Designing a nanobody against a Longimonas CARDB domain protein

An arginine on one of the target's strands offers a positive charge and a long, flexible side chain at the binding site. The target is a CARDB domain-containing protein from Longimonas, possibly just one domain of it, and the binder is a 125-residue nanobody. All structures and effects on binding here are computed, and none has been checked by experiment.

Target sequence: MLSLLLLGGIGVGCGSDASSRSEDIEVRNFRYVEQPNGEREFTADVHNTGSEDIPIAQIEVSLFDETGAQMGTQHIEVEDIPSNGSRSFTQALAHDGPVGQARVNSVMVP

Starting nanobody: QVQLQESGGGLVQPGGSLRLSCAASGFTVSTSMVGWFRQAPGKEREFVAASYSRLRLTNYADSVKGRFTISTDNAKNTVYLQMNSLNSGDTAVYYCAAGERNYAFREPVELYEYWGQGTQVTVSS

Backbone model:
Amino acid sequence: MLSLLLLGGIGVGCGSDASSRSEDIEVRNFRYVEQPNGEREFTADVHNTGSEDIPIAQIEVSLFDETGAQMGTQHIEVEDIPSNGSRSFTQALAHDGPVGQARVNSVMVP
Amino acid sequence: QVQLQESGGGLVQPGGSLRLSCAASGFTVSTSMVGWFRQAPGKEREFVAASYSRLRLTNYADSVKGRFTISTDNAKNTVYLQMNSLNSGDTAVYYCAAGERNYAFREPVELYEYWGQGTQVTVSS
């Protein structure tokens, strides 16, 4: 048993598939929009560059108040993203009170 | 010691294409917000496009969506702006700019700490 355990285990197996699926997701034009009726929303186009459909992608967003202090996070789920295709989303801001900035922390495929 | 060097500007006919390059040194483009702004004579500098390539995030101004594409070559530490279907409204000096963090609300000039010298794009018949 010629175990290339270090080479095989390190170079081939671990985590690449999950990371590879997440690497197929591009988030385009992630923006905050305040509608005329006062609704506060995030919008974006989520594109799948891969050859397989992605049932769900998760975007984690950090929210910061007007002083720059972090207020919390919001998770956005986008469903049924076809191979070589896109899904748009509109997601209401899930926090009360003024939010000064938002930042995307991660984009992943569970 | 951060430096941004734009290139690729020039004179082009309407409907034509150009590709701008922004070669960066002193920081890694893949983990920074890198963007393009432009300023036409008599106008304020306006946002064109930005990317944060580690997370595969891109933003475009509405006026350039579908015509311009931002991309990154990490091996060369260089960001590109492919400009297609150019029209006279695209005539401007184009500036590369960089900031440390992506922010969803803000494409304003205040979030970009470093700036290049600019490259002229002229669209004329």

Numbering runs sequentially along each chain rather than following an antibody scheme. Initially, the binder's CDR2 loop pairs its backbone with target Val27 and Asn29, CDR3 lies against the stretch from target Gly100 to Val104, and binder Asp62 and Glu107 form salt bridges with that arginine, Arg31. Each step makes replacements in the parent, the best design so far.

Step 1. Binder Thr58, in CDR2, makes backbone hydrogen bonds with target Val27 and Asn29. Does T58G undermine what the parent does well?

Result: Yes, predicted binding falls sharply, and no reliable pose emerges. Glycine has the same backbone groups, but its flexibility probably destabilises the extended shape that branched threonine favors.

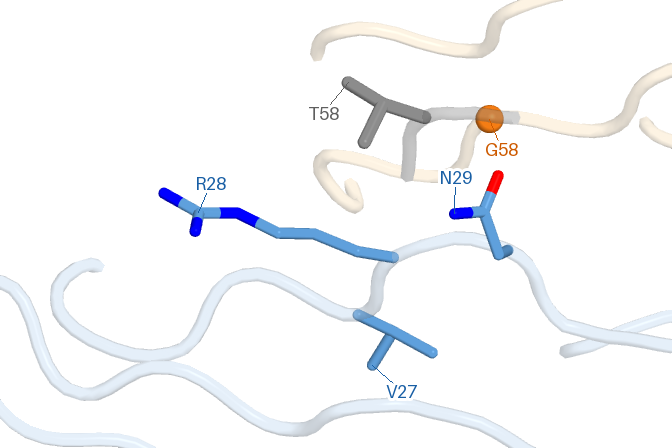
T58G near target Val27, Arg28 and Asn29, with the old side chain gray, the new one orange and target residues blue. In every panel, a dashed line is a polar contact in that particular model; the description keeps to bonds found in a majority of the models.

Step 2. Binder Leu57, in CDR2, rests against target Val27 and Val104. How does L57V alter recognition?

Result: Predicted recognition worsens greatly, leaving the binder's placement uncertain. Valine is also hydrophobic, but may be too short to bridge the two target valines.

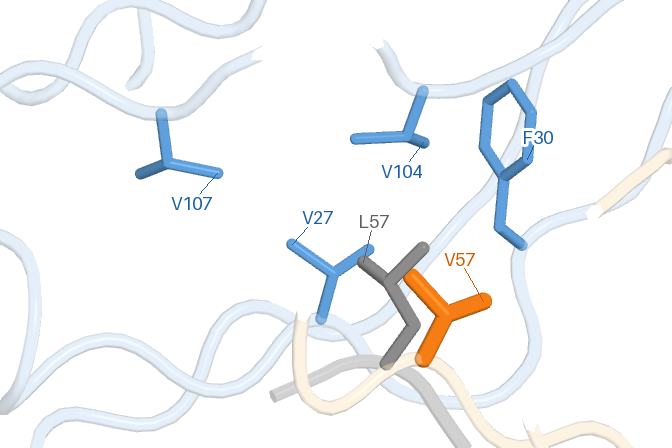
L57V with target Val27, Phe30, Val104 and Val107.

Step 3. Binder Leu55, also in CDR2, touches target Val104 and Asn105. Briefly: L55Y and binding?

Result: The prediction is much poorer, with no dependable complex. A large, flat ring may fit badly where leucine sits.

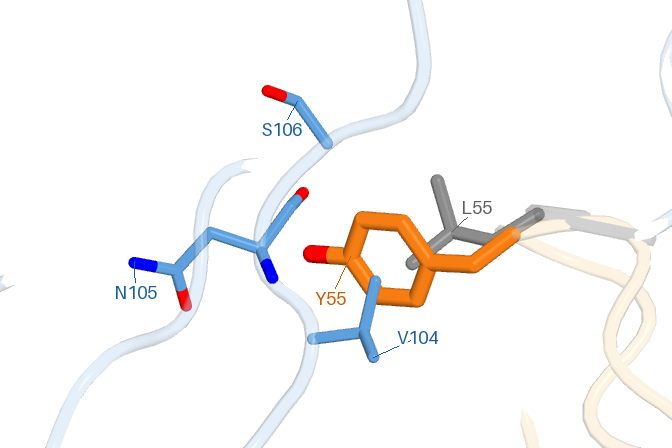
L55Y, laid onto the parent's pose, beside target Val104, Asn105 and Ser106.

Step 4. Binder Tyr103, in CDR3, leans on target Gln101. Is Y103W likely to make the binder stickier?

Result: Yes, it is predicted to be stickier, and becomes the parent. Tryptophan keeps Gln101 and reaches target Phe64 and Arg103, although binder Phe105 loses contact with target Ala102. The broader ring plausibly covers more surface, and suits both aromatic and arginine neighbours.

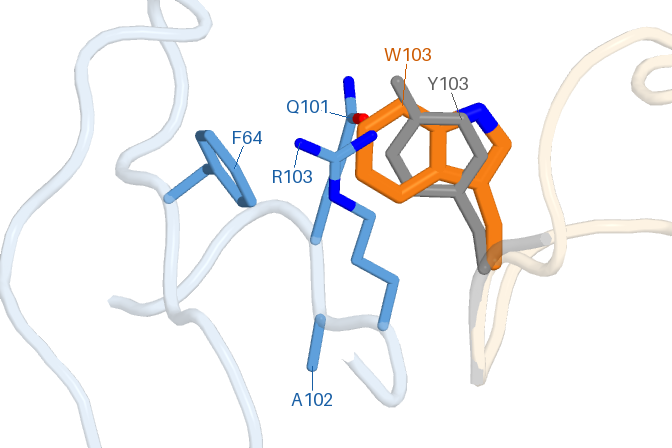
Y103W among target Phe64, Gln101, Ala102 and Arg103.

Step 5. Binder Glu100, in CDR3, has no lasting contact with the target. Does E100R push affinity up or down?

Result: Far down, in the prediction. The arginine makes no lasting contact either, and binder Leu55 even regains its contact with target Asn105, so contacts do not explain the loss. Reversing the charge might disturb the loop itself.

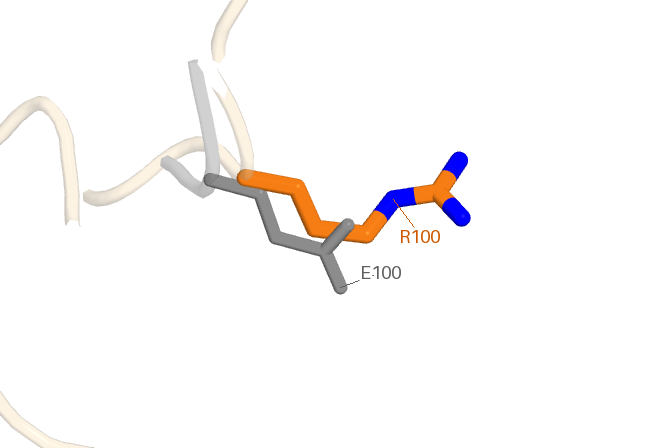
E100R, with no target residue close enough to be drawn.

Step 6. Binder Leu55 contacts target Val104, while binder Arg101, in CDR3, sits near the like charge of target Arg103. Does L55V+R101I undermine the parent?

Result: Yes, predicted binding drops severely and no convincing pose is found. Removing a possible repulsion does not rescue the pair. Valine may lack leucine's reach, but either replacement could be responsible.

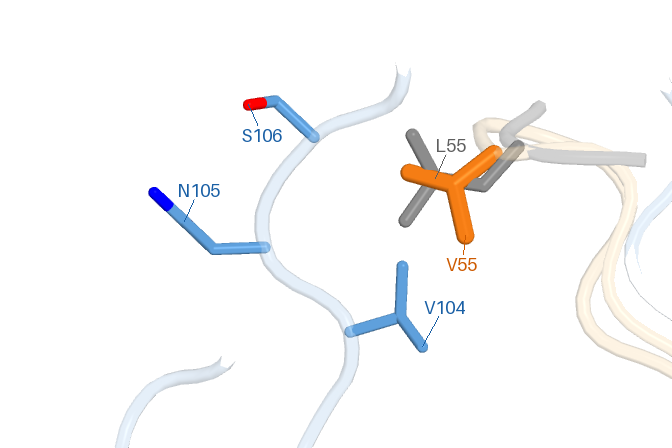
L55V beside target Val104, Asn105 and Ser106.

Step 7. Binder Leu55 still lies against target Val104. How does L55S alone alter recognition?

Result: Modelled recognition is much worse, without a settled pose. Small, polar serine offers little hydrophobic surface. Together with the tyrosine and valine variants, this suggests that leucine's particular size and shape matter.

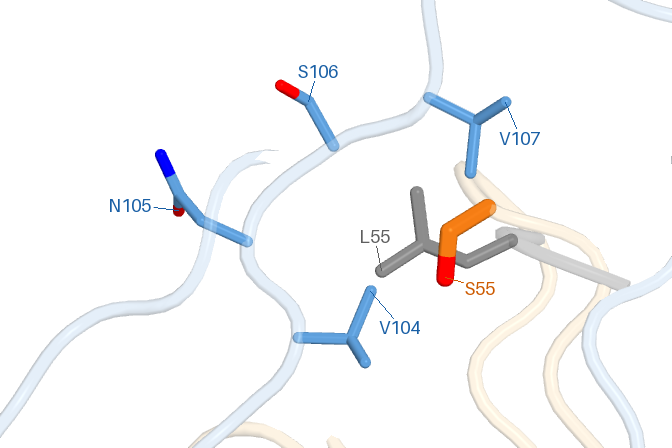
L55S near target Val104, Asn105, Ser106 and Val107.

Step 8. Binder Ser32, in CDR1, makes no consistent target contact, and Asn59, in CDR2, only grazes target Asn29. Briefly: S32R+N59F and binding?

Result: Predicted binding improves, and both replacements are carried forward. Binder Arg32 stays clear of the target, while Phe59 settles against target Asn29 and Phe30. Binder Thr58 now touches and hydrogen-bonds to target Glu26, which binder Arg56 releases. Target Arg31 loses a hydrogen bond from binder Tyr60's backbone, but also the nearby like charge of binder Lys65. The new aromatic packing is a plausible cause, though neither replacement is tested alone.

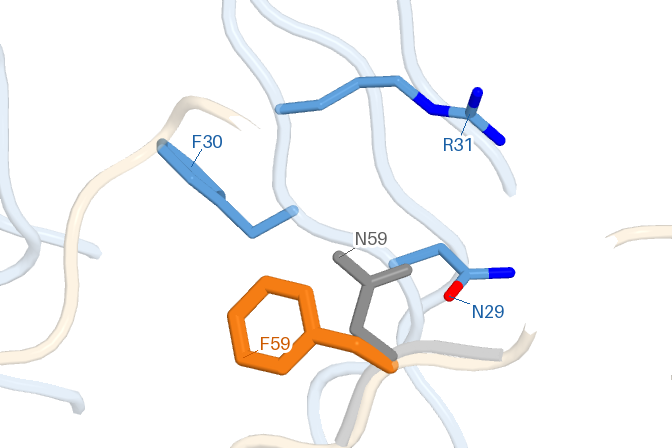
N59F beside target Asn29, Phe30 and Arg31.

Step 9. Binder Arg56, in CDR2, lies along target Glu23 and Ile25, hydrogen-bonds to the backbones of Ser22 and Ile25, and pairs backbones with Val27. Is R56F likely to make the binder stickier?

Result: No, it is predicted to be far less sticky, with no trustworthy pose. Phenylalanine brings a rigid, uncharged ring to an acidic patch that probably prefers a flexible, positive side chain.

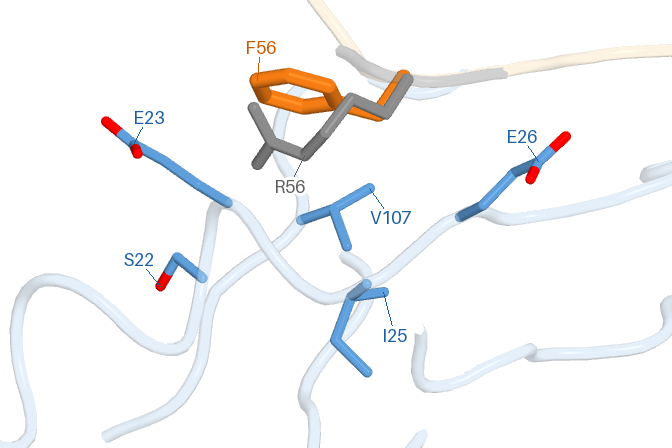
R56F, laid onto the parent's pose, near target Ser22, Glu23, Ile25 and Glu26.

Step 10. Binder Thr58 engages target Glu26 and pairs backbones with Val27 and Asn29, while binder Trp103 covers target Phe64, Gln101, Ala102 and Arg103. Which way does T58N+W103Y push affinity?

Result: Steeply down, by prediction, and the pose becomes uncertain. Returning to tyrosine undoes an earlier gain. Yet the starting design holds a pose with tyrosine, so suspicion also falls on asparagine, which, like glycine, favors strands less than threonine does.

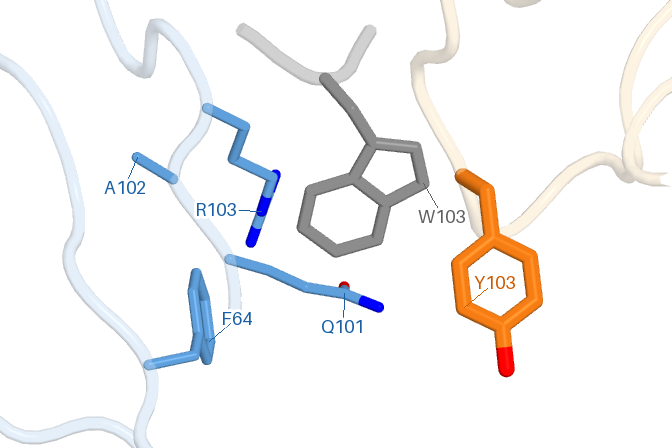
W103Y, laid onto the parent's pose, with target Phe64, Gln101, Ala102 and Arg103.

Step 11. Binder Phe59 rests on target Asn29 and Phe30, whereas Arg106, in CDR3, has no stable target contact. Does F59H+R106I undermine the parent?

Result: Yes, the predicted loss is large. Histidine keeps Asn29 but trades packing on Phe30 for a hydrogen bond to its backbone, and isoleucine finds no partner. Binder Tyr60 regains its bond to target Arg31, but binder Thr58 stops packing against target Glu26 and binder Ala104 loses its backbone pairing with target Tyr32. Lost packing may outweigh the new bonds, though the replacements cannot be judged separately.

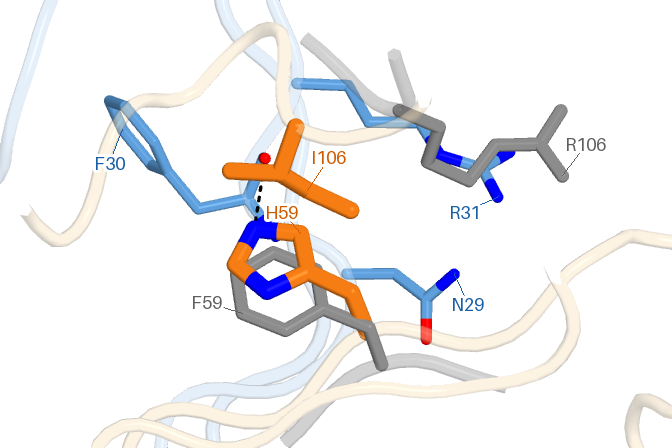
F59H+R106I with target Asn29, Phe30 and Arg31.

Step 12. Binder Arg56 retains its contacts with target Ser22, Glu23, Ile25 and Val27. How does R56Y alter recognition?

Result: Predicted recognition deteriorates greatly, and no clear binding arrangement appears. Tyrosine can donate a hydrogen bond yet fares like phenylalanine, suggesting that a hydroxyl cannot substitute for charge or flexibility.

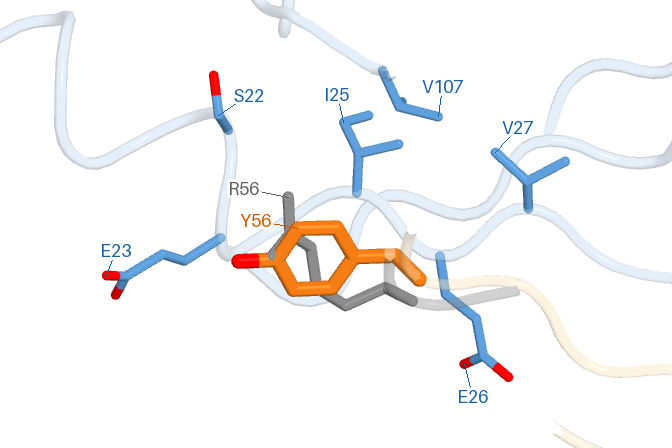
R56Y, laid onto the parent's pose, near target Ser22, Glu23, Ile25, Glu26 and Val27.

Step 13. Binder Arg106 remains without a regular partner on the target. Briefly: R106F and binding?

Result: Predicted binding improves greatly, making this the parent. Phenylalanine lies against target Arg31. Binder Ala104 and Phe105 gain backbone hydrogen bonds to target Gln101, and binder Arg101 now touches target Arg103, while binder Phe59 leaves target Asn29. An aromatic face probably suits Arg31 better than another positive charge does, and may help seat the whole loop.

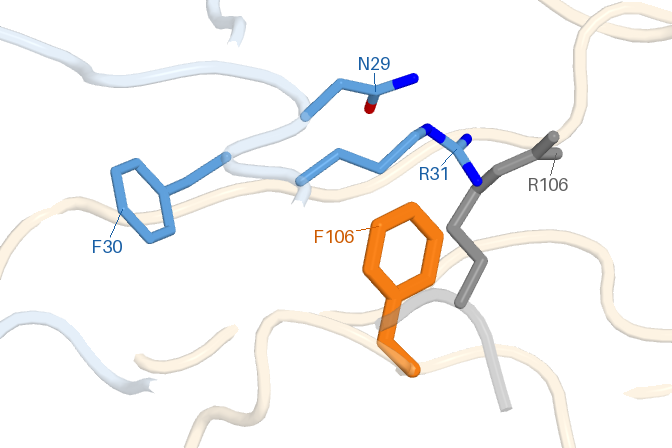
R106F beside target Asn29, Phe30 and Arg31.

Step 14. Binder Phe105, in CDR3, contacts target Tyr32, Gly100 and Gln101, with a backbone bond to Gln101, and binder Phe106 covers target Arg31. Is F105Y+F106L likely to make the binder stickier?

Result: No, it is expected to be much less sticky. Tyrosine touches target Tyr32 and hydrogen-bonds to its backbone, but gives up Gly100 and Gln101. Binder Ala104 also loses its bond to Gln101. Leucine, like isoleucine earlier, makes no lasting contact, hinting that position 106 needs a ring, though the added hydroxyl at 105 could also be to blame.

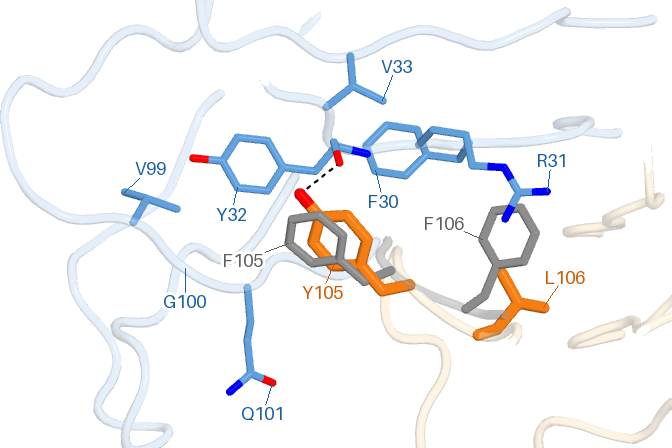
F105Y+F106L among target Arg31, Tyr32, Gly100 and Gln101.

Step 15. Binder Leu57 still bridges target Val27 and Val104. Does L57W move affinity up or down?

Result: Predicted affinity falls a long way, and the binder finds no reliable placement. With both smaller valine and larger tryptophan faring poorly, this spot seems closely matched to leucine.

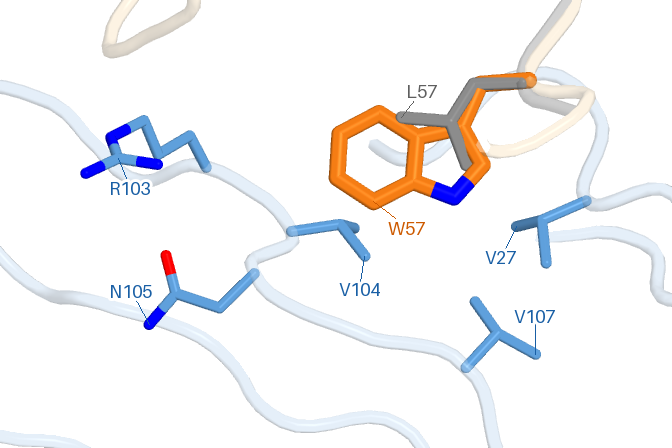
L57W, laid onto the parent's pose, near target Val27, Arg103, Val104 and Val107.

Step 16. Binder Glu107, in CDR3, forms a salt bridge with target Arg31. Does E107D undermine the parent?

Result: Yes, predicted binding weakens, though less drastically than in the other losses. The salt bridge disappears, along with binder Ala104's packing on target Tyr32 and the bonds from binder Ala104 and Phe105 to target Gln101. Aspartate keeps the charge but, one carbon shorter, apparently cannot reach.

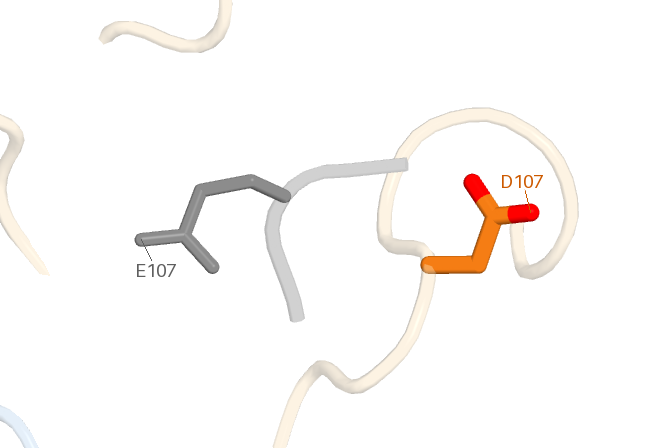
E107D, with the parent laid onto the variant's pose and no target residue close enough to be drawn.

Step 17. Binder Arg56 touches target Glu23 and Ile25, bonds to Ile25's backbone and pairs backbones with Val27. How does R56K alter recognition?

Result: Predicted recognition is essentially unchanged, so the parent stays. Lysine keeps the packing and backbone pairing and also touches target Glu26. The bond to Ile25 goes, as does binder Thr58's bond to Glu26. Since lysine serves where aromatic rings do not, a long, positive side chain seems to matter more than arginine's particular hydrogen bonds.

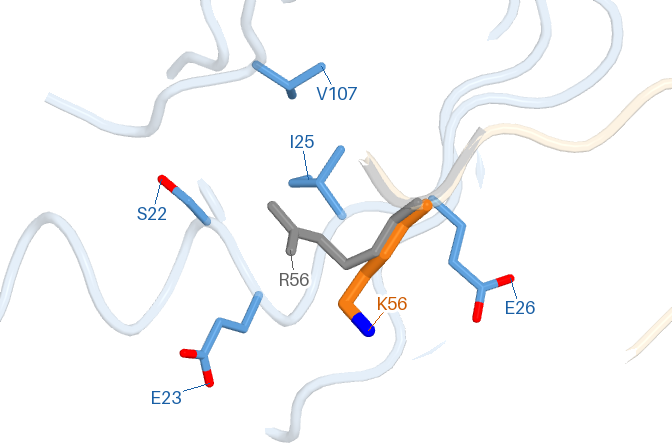
R56K near target Ser22, Glu23, Ile25 and Glu26.

The best design overall comes from step 13 and carries S32R+N59F+Y103W+R106F. It is predicted to bind far better than the start, with a confidently modelled interface.

Final nanobody: QVQLQESGGGLVQPGGSLRLSCAASGFTVSTRMVGWFRQAPGKEREFVAASYSRLRLTFYADSVKGRFTISTDNAKNTVYLQMNSLNSGDTAVYYCAAGERNWAFFEPVELYEYWGQGTQVTVSS

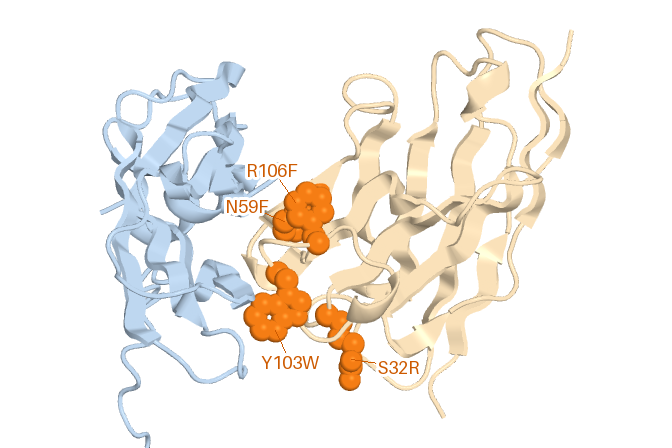
The whole final complex, with the target pale blue, the binder pale orange and side chains that differ from the start as orange spheres.

What does this target want from a binder? In CDR2, the predictions favor leucines at 55 and 57 against target Val104 and Val27, arginine or lysine at 56 beside target Glu23, and threonine at 58 to support backbone pairing. Phenylalanine at 59, against target Phe30, is favored too, though its evidence comes only from paired replacements.

In CDR3, they favor tryptophan at 103 reaching target Phe64 and Arg103, with Ala104 pairing backbones and Phe105 lying by target Tyr32 and Gln101. Target Arg31 is best met by both an aromatic ring at 106 and glutamate at 107. The predictions argue against resizing the leucines, putting rings at 56 or glycine at 58, shortening the acid at 107, and swapping binder Glu100 for arginine, even though it makes no steady contact with the target.